Biochemist: The target is an ABC transporter domain-containing protein: MASALVELKNIDLTLGQGASRVHVLKNLSLSIAKGETVGIIGPSGSGKSTLLMVLAGLEKVDQGEVLINHERLDTMKEDTAAVFRGKNIGIVFQSFHLIPNMTALENTAVPLELAGRKDAFDVARQELKAVGLEHRLHHYPGTLSGGEQQRVAIARALAPNPHILVADEPTGNLDAATGAAVAELIFQRAHERGLTTILVTHDLNLAAQCDRQIHVRNGEVQENAFSDQSVLKSDNQNKTVTHHKN
The starting nanobody is: QVQLVETGGGLVQTGGSLRLSCKASGRTSSISIMGWFRQAPGKERDFVAKIRLRIDIITYADSVKGRFTISRDNASNMVYLLMNNLKPEDTAVYYCAANAVEEDEEGELVIKIYWGQGTQVTVSS

Predicted structure:
């Protein structure tokens, strides 16, 4: 396996309380290489968002191993895990999650300020320029369009210079044209930085732009990889790769 | 639904150049990525180069970076691979590939990878 940056090994996760408990991830294994872009797709209720939360280090698993940047995240105490997430993982959410009483500049600087960086605002300014918002630095989220809010969220996610970008339905609250522009920005920024990118979406046109697609169904994964043809040793012409392999 | 046809393979001396072409036909508007792979005798099929058609992001395998250039012509649905400074280890069958969004027989959207039949490139010492 090429230099894997993310590894999930035999993950089990049950969510809910009492009679409403659901076994959401079922003996799930997954490996993502450094610099790879991966689209995670599947039907509603398949476990996509839960898988993303595990990959983002925001959800503890019941069984199995979670390795990110060669570190066992599944064994970290919460204080250590929080520092690890802040340094290594940038997260973009469908609902932006901007702080409404902070400007675009202030929102983008938050993760750097929490890390004690003295250059937080200089870095935040450069990240906002890189997403085309140098003219919006002092605007509050309520005066920004949805596309502009998502660009702020992308700048915030990238400001700490993470190893991994995780995006949960990043175009889901945007119209088609605006969503396409935001998606292009994500792919361009990821390419420029050699950034490992994990994108959860129901939009197959967006997922098809990733290096690899991972289908989640009933808490299990299957994969289709543009660059992976080892599955076809016996019949490799005009076939779709549908199974995950280690 | 998508058909890919490669041309331009052949025999060339070490240090020489070739340009491969790939013509896509059928439901080409559904294609998101096109690229080139190669398979030497007895080896697995290896990635060579790809281009994301919407935003022209190009990626090369390390072994060909600086020697090979992928490009495209949107009007004709053509993708090209210009191969310069060819080496004997570049000898392989070169395949064009495309990643497209389609409906399966049950009407569900799927992402499918299409392959051409391949074209032989032989680099003599």
């Amino acid at each position: 396996m090429a230099s894997a940056l993310v590894e999930l090994k035999n993950i089990d996760l049950t969510l809910g309380q009492g009679a409403s408990r659901v076994h959401v991830l079922k003996n799930l294994s997954l490996s993502i290489a450094k610099g790879e872009t991966v689209g995670i797709i599947g039907p509603s209720g398949s476990g996509k968002s839960t898988l993303l939360m595990v990959l983002a280090g925001l959800e503890k698993v019941d069984q199995g191993e979670v390795l990110i940047n060669h570190e066992r995240l599944d064994t970290m105490k919460e204080d250590t895990a929080a520092v690890f997430r802040g340094k290594n993982i940038g997260i973009v959410f469908q609902s932006f999650h901007l702080i409404p009483n902070m400007t675009a500049l202030e929102n983008t600087a938050v993760p750097l300020e929490l890390a004690g960086r003295k250059d937080a605002f200089d870095v935040a300014r450069q990240e906002l320029k890189a997403v085309g918002l140098e003219h919006r630095l002092h605007h509050y989220p309520g005066t920004l369009s949805g596309g502009e809010q998502q660009r702020v969220a992308i700048a915030r996610a990238l400001a700490p210079n993470p190893h991994i970008l995780v995006a949960d339905e990043p175009t889901g609250n945007l119209d088609a044209a605006t969503g396409a522009a935001v998606a292009e920005l994500i792919f361009q920024r990821a390419h420029e930085r050699g950034l490992t990118t994990i994108l959860v979406t129901h939009d197959l046109n967006l997922a098809a732009q990733c290096d690899r697609q991972i289908h989640v169904r009933n808490g299990e994964v299957q994969e289709n990889a543009f660059s992976d043809q080892s599955v076809l040793k016996s019949d490799n012409q005009n076939k779709t790769v549908t199974h995950h392999k280690n | 639904q998508v058909q890919l046809v490669e041309t331009g393979g052949g025999l060339v001396q070490t240090g020489g150049s070739l340009r491969l072409s790939c013509k896509a036909s059928g439901r080409t508007s559904s294609i998101s990525i096109m690229g080139w792979f190669r398979q030497a005798p007895g080896k697995e099929r290896d990635f060579v180069a790809k281009i994301r058609l919407r935003i022209d992001i190009i990626t090369y395998a390390d072994s060909v970076k600086g020697r090979f250039t992928i490009s495209r012509d949107n009007a004709s649905n053509m993708v090209y691979l210009l191969m310069n400074n060819l080496k004997p280890e570049d000898t392989a069958v070169y395949y064009c590939a495309a990643n497209a969004v389609e409906e399966d027989e049950e009407g569900e959207l799927v992402i499918k990878i299409y392959w051409g039949q391949g074209t032989q490139v032989t680099v003599s010492s």
How does it sit?

Structural biologist: Every structure and binding effect here is computed, not measured, and numbering runs sequentially along each chain. The binder's Ile33, Phe37, Lys50, Ala97, Asn99 and Ile113 gather around target Phe226. In CDR2, Lys50 and Arg52 form salt bridges with target Asp211, while Ile55 and Ile57 lie on the helix carrying Phe187. CDR3's Ile111 rests against a second target helix, at Leu204, Ala207 and Ala208.

Biochemist: What happens with serine in place of Ile33 in CDR1, isoleucine in place of Arg52, glutamine in place of Ile57 and tyrosine in place of Asn99?

Structural biologist: Predicted binding is much weaker, and no reliable pose emerges. Arg52's salt bridge is impossible for isoleucine, and two hydrophobic contact residues turn polar, so several causes are plausible.

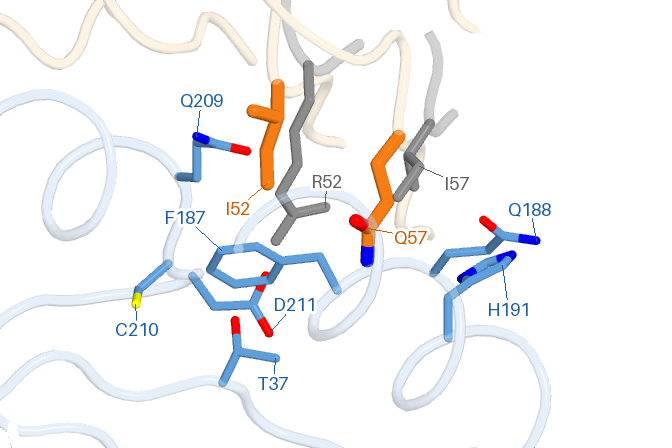
Isoleucine 52 and glutamine 57 near target Asp211 and Phe187, with old side chains gray, new ones orange and target residues blue. In every panel, a dashed line is a polar contact in that particular model; the text counts only contacts that most of the models share.

Biochemist: And aspartate in place of Ile57, with phenylalanine in place of Ala97 in CDR3?

Structural biologist: Predicted affinity is far lower, again without a dependable pose. A charge may suit target Phe187 poorly, or the new ring may crowd Phe226. The starting design remains the parent.

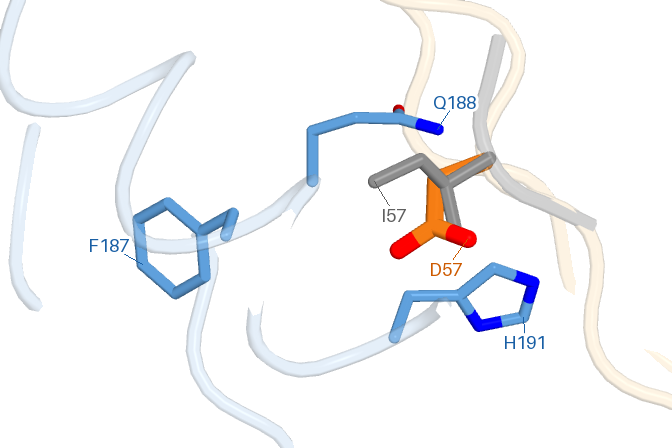
Aspartate 57, overlaid on the earlier pose, near target Phe187, Gln188 and His191.

Biochemist: Glycine in place of Ser32 in CDR1, and lysine in place of Arg52?

Structural biologist: This candidate is expected to be a much stronger binder and becomes the parent. Lysine keeps arginine's bonds to target Thr37, Gln209 and Asp211 and adds packing against Gln209. Glycine gives up a hydrogen bond to Ala208. The pose shifts, bringing new CDR3 contacts, including a salt bridge from Asp104 to target Arg217. Either mutation could be responsible.

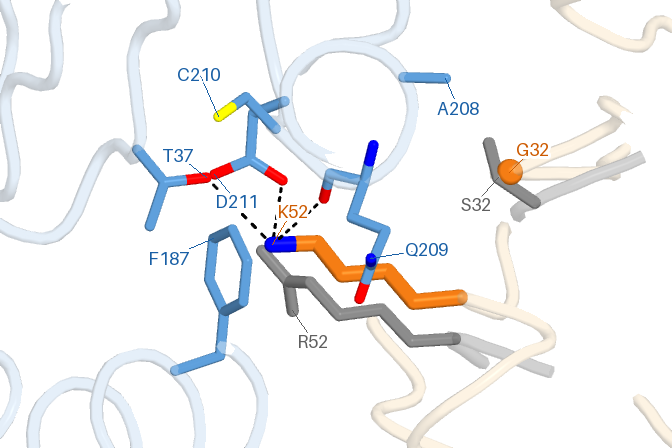
Lysine 52 and glycine 32 near target Ala208, Gln209 and Asp211.

Biochemist: Alanine in place of Gly32, with CDR3 taking valine in place of Glu102 and serine in place of Asp104?

Structural biologist: Predicted binding is stronger, so all three carry forward. Alanine's methyl packs against target Ala208 and Gln209, where glycine scarcely reached Ala208. That may outweigh losing the Arg217 salt bridge, though the pose also moves. Position 102 makes no lasting contact either way.

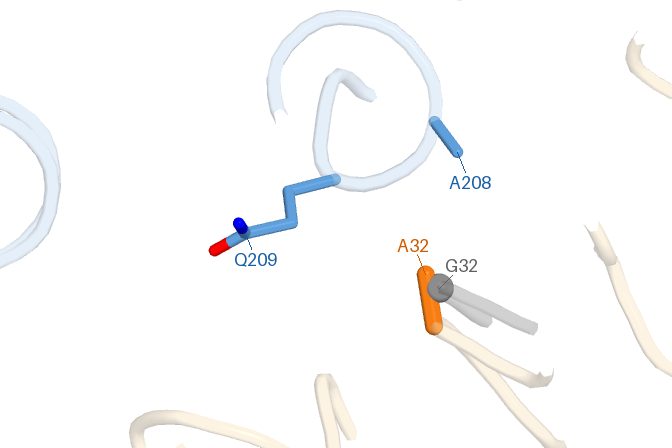
Alanine 32 beside target Ala208 and Gln209.

Biochemist: Proline in place of Lys52, leucine in place of Ile57, isoleucine in place of Leu109 and threonine in place of Lys112?

Structural biologist: Predicted affinity is much lower. Proline loses all of lysine's bonds, including the salt bridge to target Asp211, which looks the likeliest cause. Leucine keeps the old contacts, and CDR3's Ile109 and Thr112 pack against target Leu204 and Thr240, apparently without compensating.

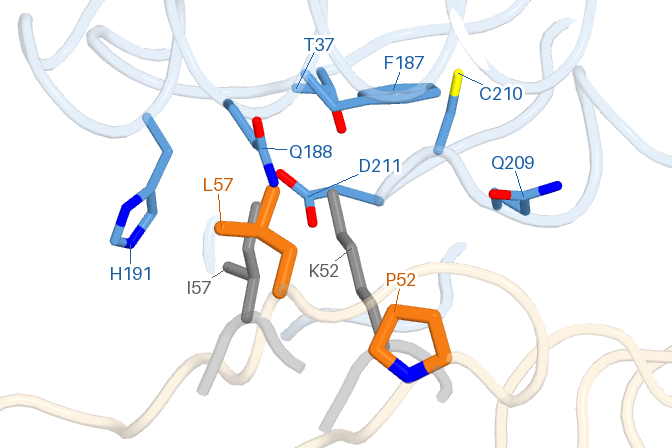
Leucine 57 and proline 52 near target Phe187, Gln209 and Asp211.

Biochemist: Within CDR3, isoleucine in place of Leu109, leucine in place of Ile111 and alanine in place of Ile113?

Structural biologist: That candidate is expected to be a far weaker binder. Leu111 loses target Leu204 and Ala207, alanine no longer reaches Phe226, and the binder's Lys50 also leaves Phe226. Position 109 still just grazes Leu204. Lost hydrophobic packing probably explains it.

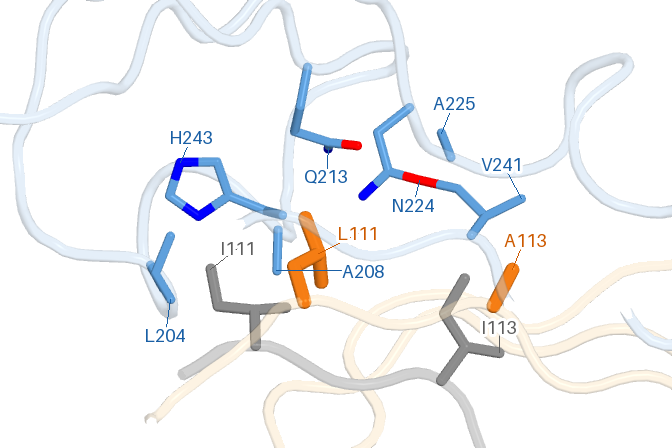
Leucine 111 and alanine 113 near target Leu204, Ala208 and Asn224.

Biochemist: Threonine in place of Ile55, glutamine in place of Asn99, aspartate in place of Ser104 and glutamine in place of Leu109?

Structural biologist: Predicted affinity is higher, making this the parent. Thr55 trades packing on target Phe187 for Gln188 and stays against Glu184, polar neighbours that may suit it. Gln99 keeps asparagine's hydrogen bond to the Ala208 backbone and its packing on Phe226. Asp104 has no steady partner, and Gln109 only brushes the target. The contacts don't single out a cause.

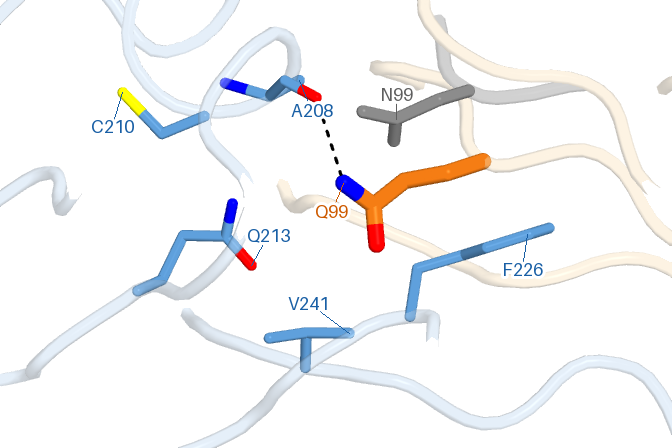
Glutamine 99 near target Ala208 and Phe226.

Biochemist: What about leucine in place of Thr55 and leucine in place of Gln109?

Structural biologist: Predicted binding is weaker. Leu55 packs on target Phe187 instead of Gln188, the binder's Arg54 slips off Gln209, and position 109 stays peripheral. Both mutations replace polar side chains with hydrophobic ones, perhaps unhelpfully at these sites.

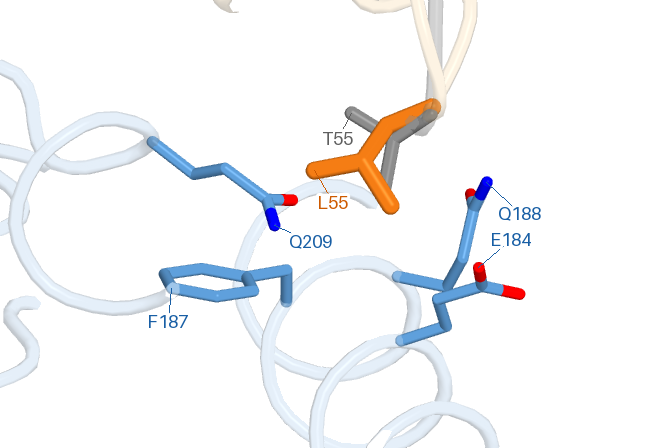
Leucine 55 near target Glu184, Phe187 and Gln188.

Biochemist: Leucine in place of Ile33, and glutamine in place of Ile113?

Structural biologist: It is expected to be a weaker binder, despite several new contacts. Leu33 adds target Gln209, and Gln113 swaps packing on Gln229 for a hydrogen bond to the Ala225 backbone. In the shifted pose, Arg54 gains a salt bridge to target Glu184 but Lys52 loses its own to Asp211, possibly a poor exchange.

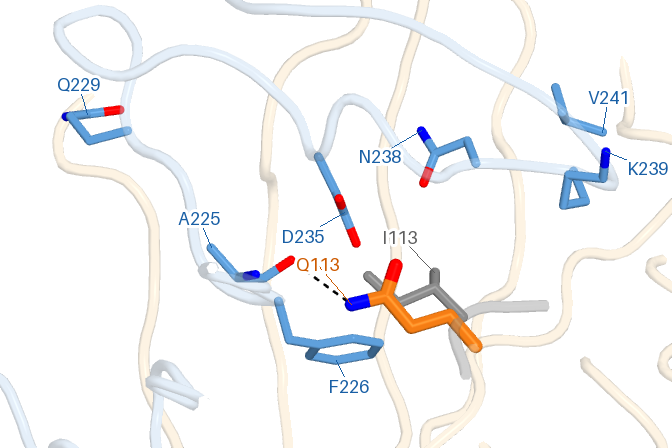
Glutamine 113 near target Ala225, Phe226 and Gln229.

Biochemist: Serine in place of Thr55, and leucine in place of Ile57?

Structural biologist: Predicted affinity is lower. Serine loses target Glu184 and the backbone hydrogen bond to Gln188, while leucine keeps Phe187 and His191. Threonine's methyl may therefore matter, although leucine's different branching could also contribute.

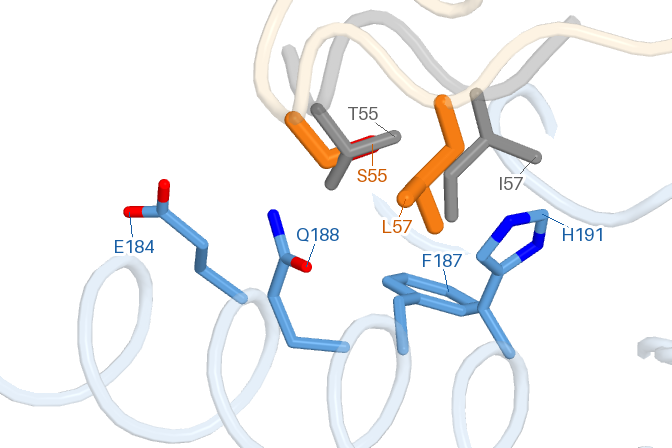
Leucine 57 and serine 55 near target Glu184, Phe187, Gln188 and His191.

Biochemist: Serine in place of Ala32, leucine in place of Thr55 and serine in place of Ile57?

Structural biologist: Here predicted binding is far weaker. Ser32 regains its hydrogen bond to target Ala208 but loses Gln209, and Leu55 trades Glu184 for Phe187. Ser57 hydrogen-bonds to His191 instead of packing on it and Phe187. The new bonds seem not to repay the lost packing.

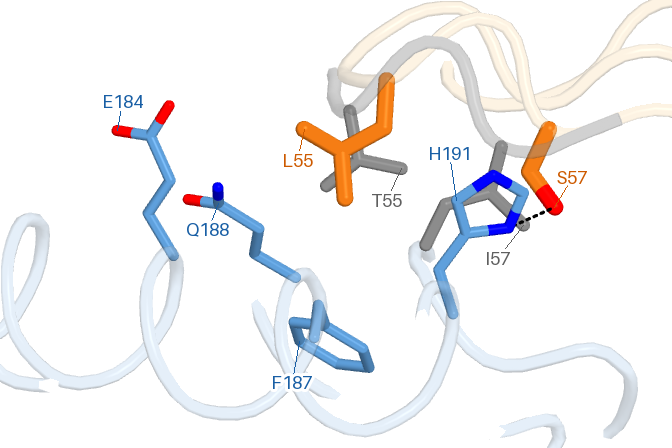
Leucine 55 and serine 57 near target Phe187, Gln188 and His191.

Biochemist: Glycine in place of Arg54, tryptophan in place of Ile57 and threonine in place of Ile113?

Structural biologist: Predicted affinity falls a long way, and the pose is too uncertain to interpret. Glycine has no side chain to rest on target Gln209, tryptophan may be too large beside Phe187, and threonine offers Phe226 less hydrophobic surface.

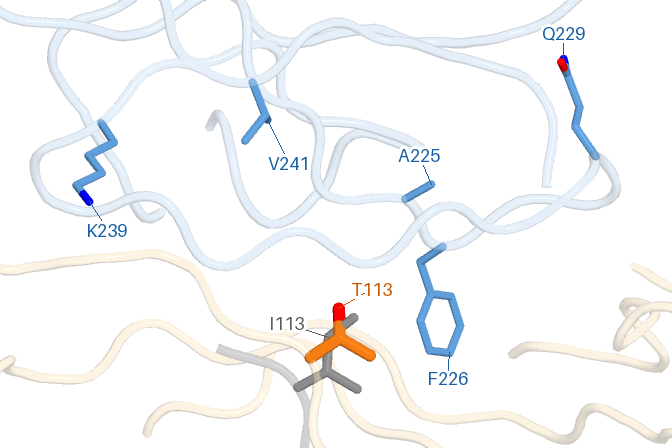
Threonine 113 near target Phe226 and Gln229.

Biochemist: Glutamine in place of Asp104, aspartate in place of Glu108 and proline in place of Ile111?

Structural biologist: This is expected to be a much weaker binder. Proline abandons isoleucine's contacts with target Leu204, Ala207, Ala208 and Gln213, and may distort CDR3. Asp108 newly reaches target Pro43 and His215, seemingly too little recompense. Position 104 stays unengaged.

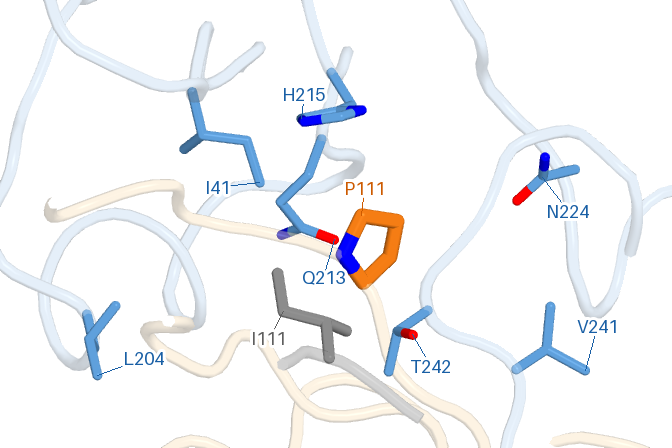
Proline 111 near target Ile41, Leu204, Gln213 and Asn224.

Biochemist: Lysine in place of Gln99, and leucine in place of Ile113?

Structural biologist: Predicted binding is weaker. Lysine hydrogen-bonds to target Gln213 and the Asp211 backbone, but gives up the Ala208 bond and Phe226 packing. Leucine keeps Phe226 and loses Gln229. The enclosure around Phe226 probably suffers.

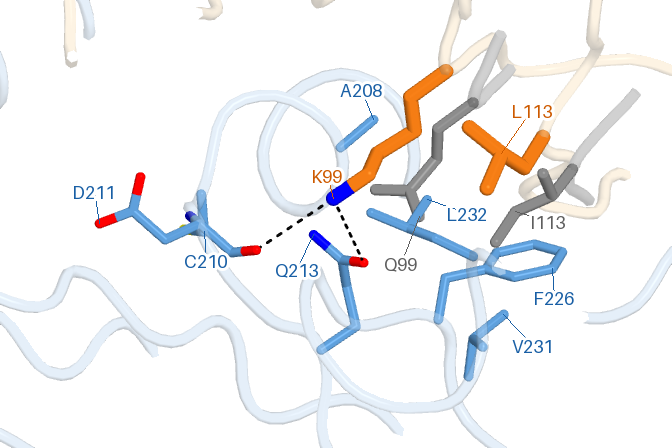
Lysine 99 and leucine 113 near target Ala208, Asp211, Gln213 and Phe226.

Biochemist: Valine in place of Ile33, lysine in place of Arg54, tyrosine in place of Ala98 and isoleucine in place of Val110?

Structural biologist: The result is a much lower predicted affinity. Valine still meets target Phe226, but Lys54 loses Gln209. In CDR3, Tyr98 loses a faint Phe226 contact, and Ile110 skims His215 instead of Leu204. These modest changes don't explain so large a drop.

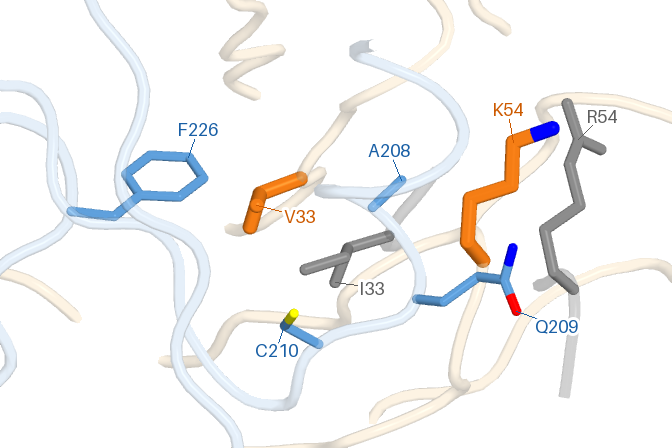
Valine 33 and lysine 54 near target Gln209 and Phe226.

Biochemist: Serine in place of Thr55, proline in place of Ala97, leucine in place of Ile111 and threonine in place of Ile113?

Structural biologist: Predicted binding is much weaker. Proline stays against target Phe226, but Thr113 hardly reaches it, and Ser55 loses its packing. Leu111 gains target Leu232 while again leaving Leu204 and Ala207. Packing lost at several sites is the likely cost.

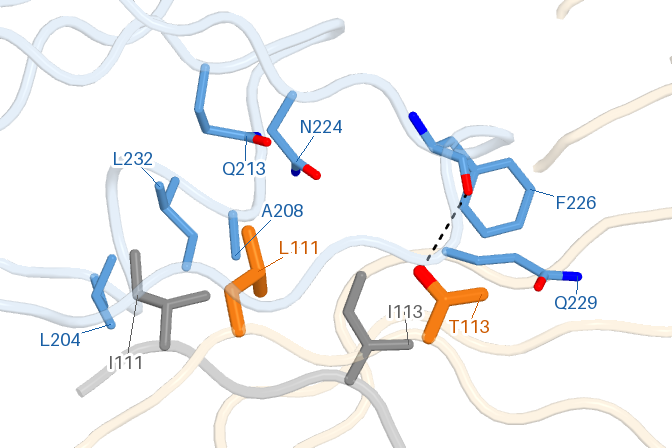
Leucine 111 and threonine 113 near target Leu204, Phe226 and Leu232.

Biochemist: Which design comes out best?

Structural biologist: The current parent, whose predicted affinity is far higher than the starting design's. It carries Ala32, Lys52, Thr55, Gln99, Val102 and Gln109, with Asp104 restored: QVQLVETGGGLVQTGGSLRLSCKASGRTSSIAIMGWFRQAPGKERDFVAKIKLRTDIITYADSVKGRFTISRDNASNMVYLLMNNLKPEDTAVYYCAAQAVVEDEEGEQVIKIYWGQGTQVTVSS

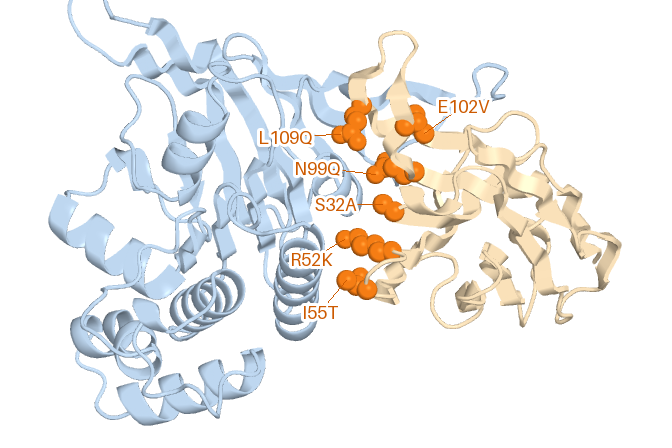
The final complex, target pale blue and binder pale orange, with side chains that differ from the start as orange spheres.

Biochemist: So what does this target want?

Structural biologist: The predictions favor enclosing target Phe226 with the binder's Ile33, Phe37, Ala97, Gln99 and Ile113, and meeting Asp211 with lysines at 50 and 52. They favor isoleucine at 57 against Phe187 and His191, and at 111 against Leu204, Ala207 and Ala208. Small Ala32 suits Ala208 and Gln209, Arg54 rests on Gln209, and Thr55 suits Glu184 and Gln188.

They disfavor removing the charge at 52 or trading hydrophobic packing for extra hydrogen bonds. Every candidate that replaces Ile57, Ile111 or Ile113, even with leucine, has weaker predicted binding. Since mutations always come in groups, each preference is an inference, but the pattern favors keeping those isoleucines.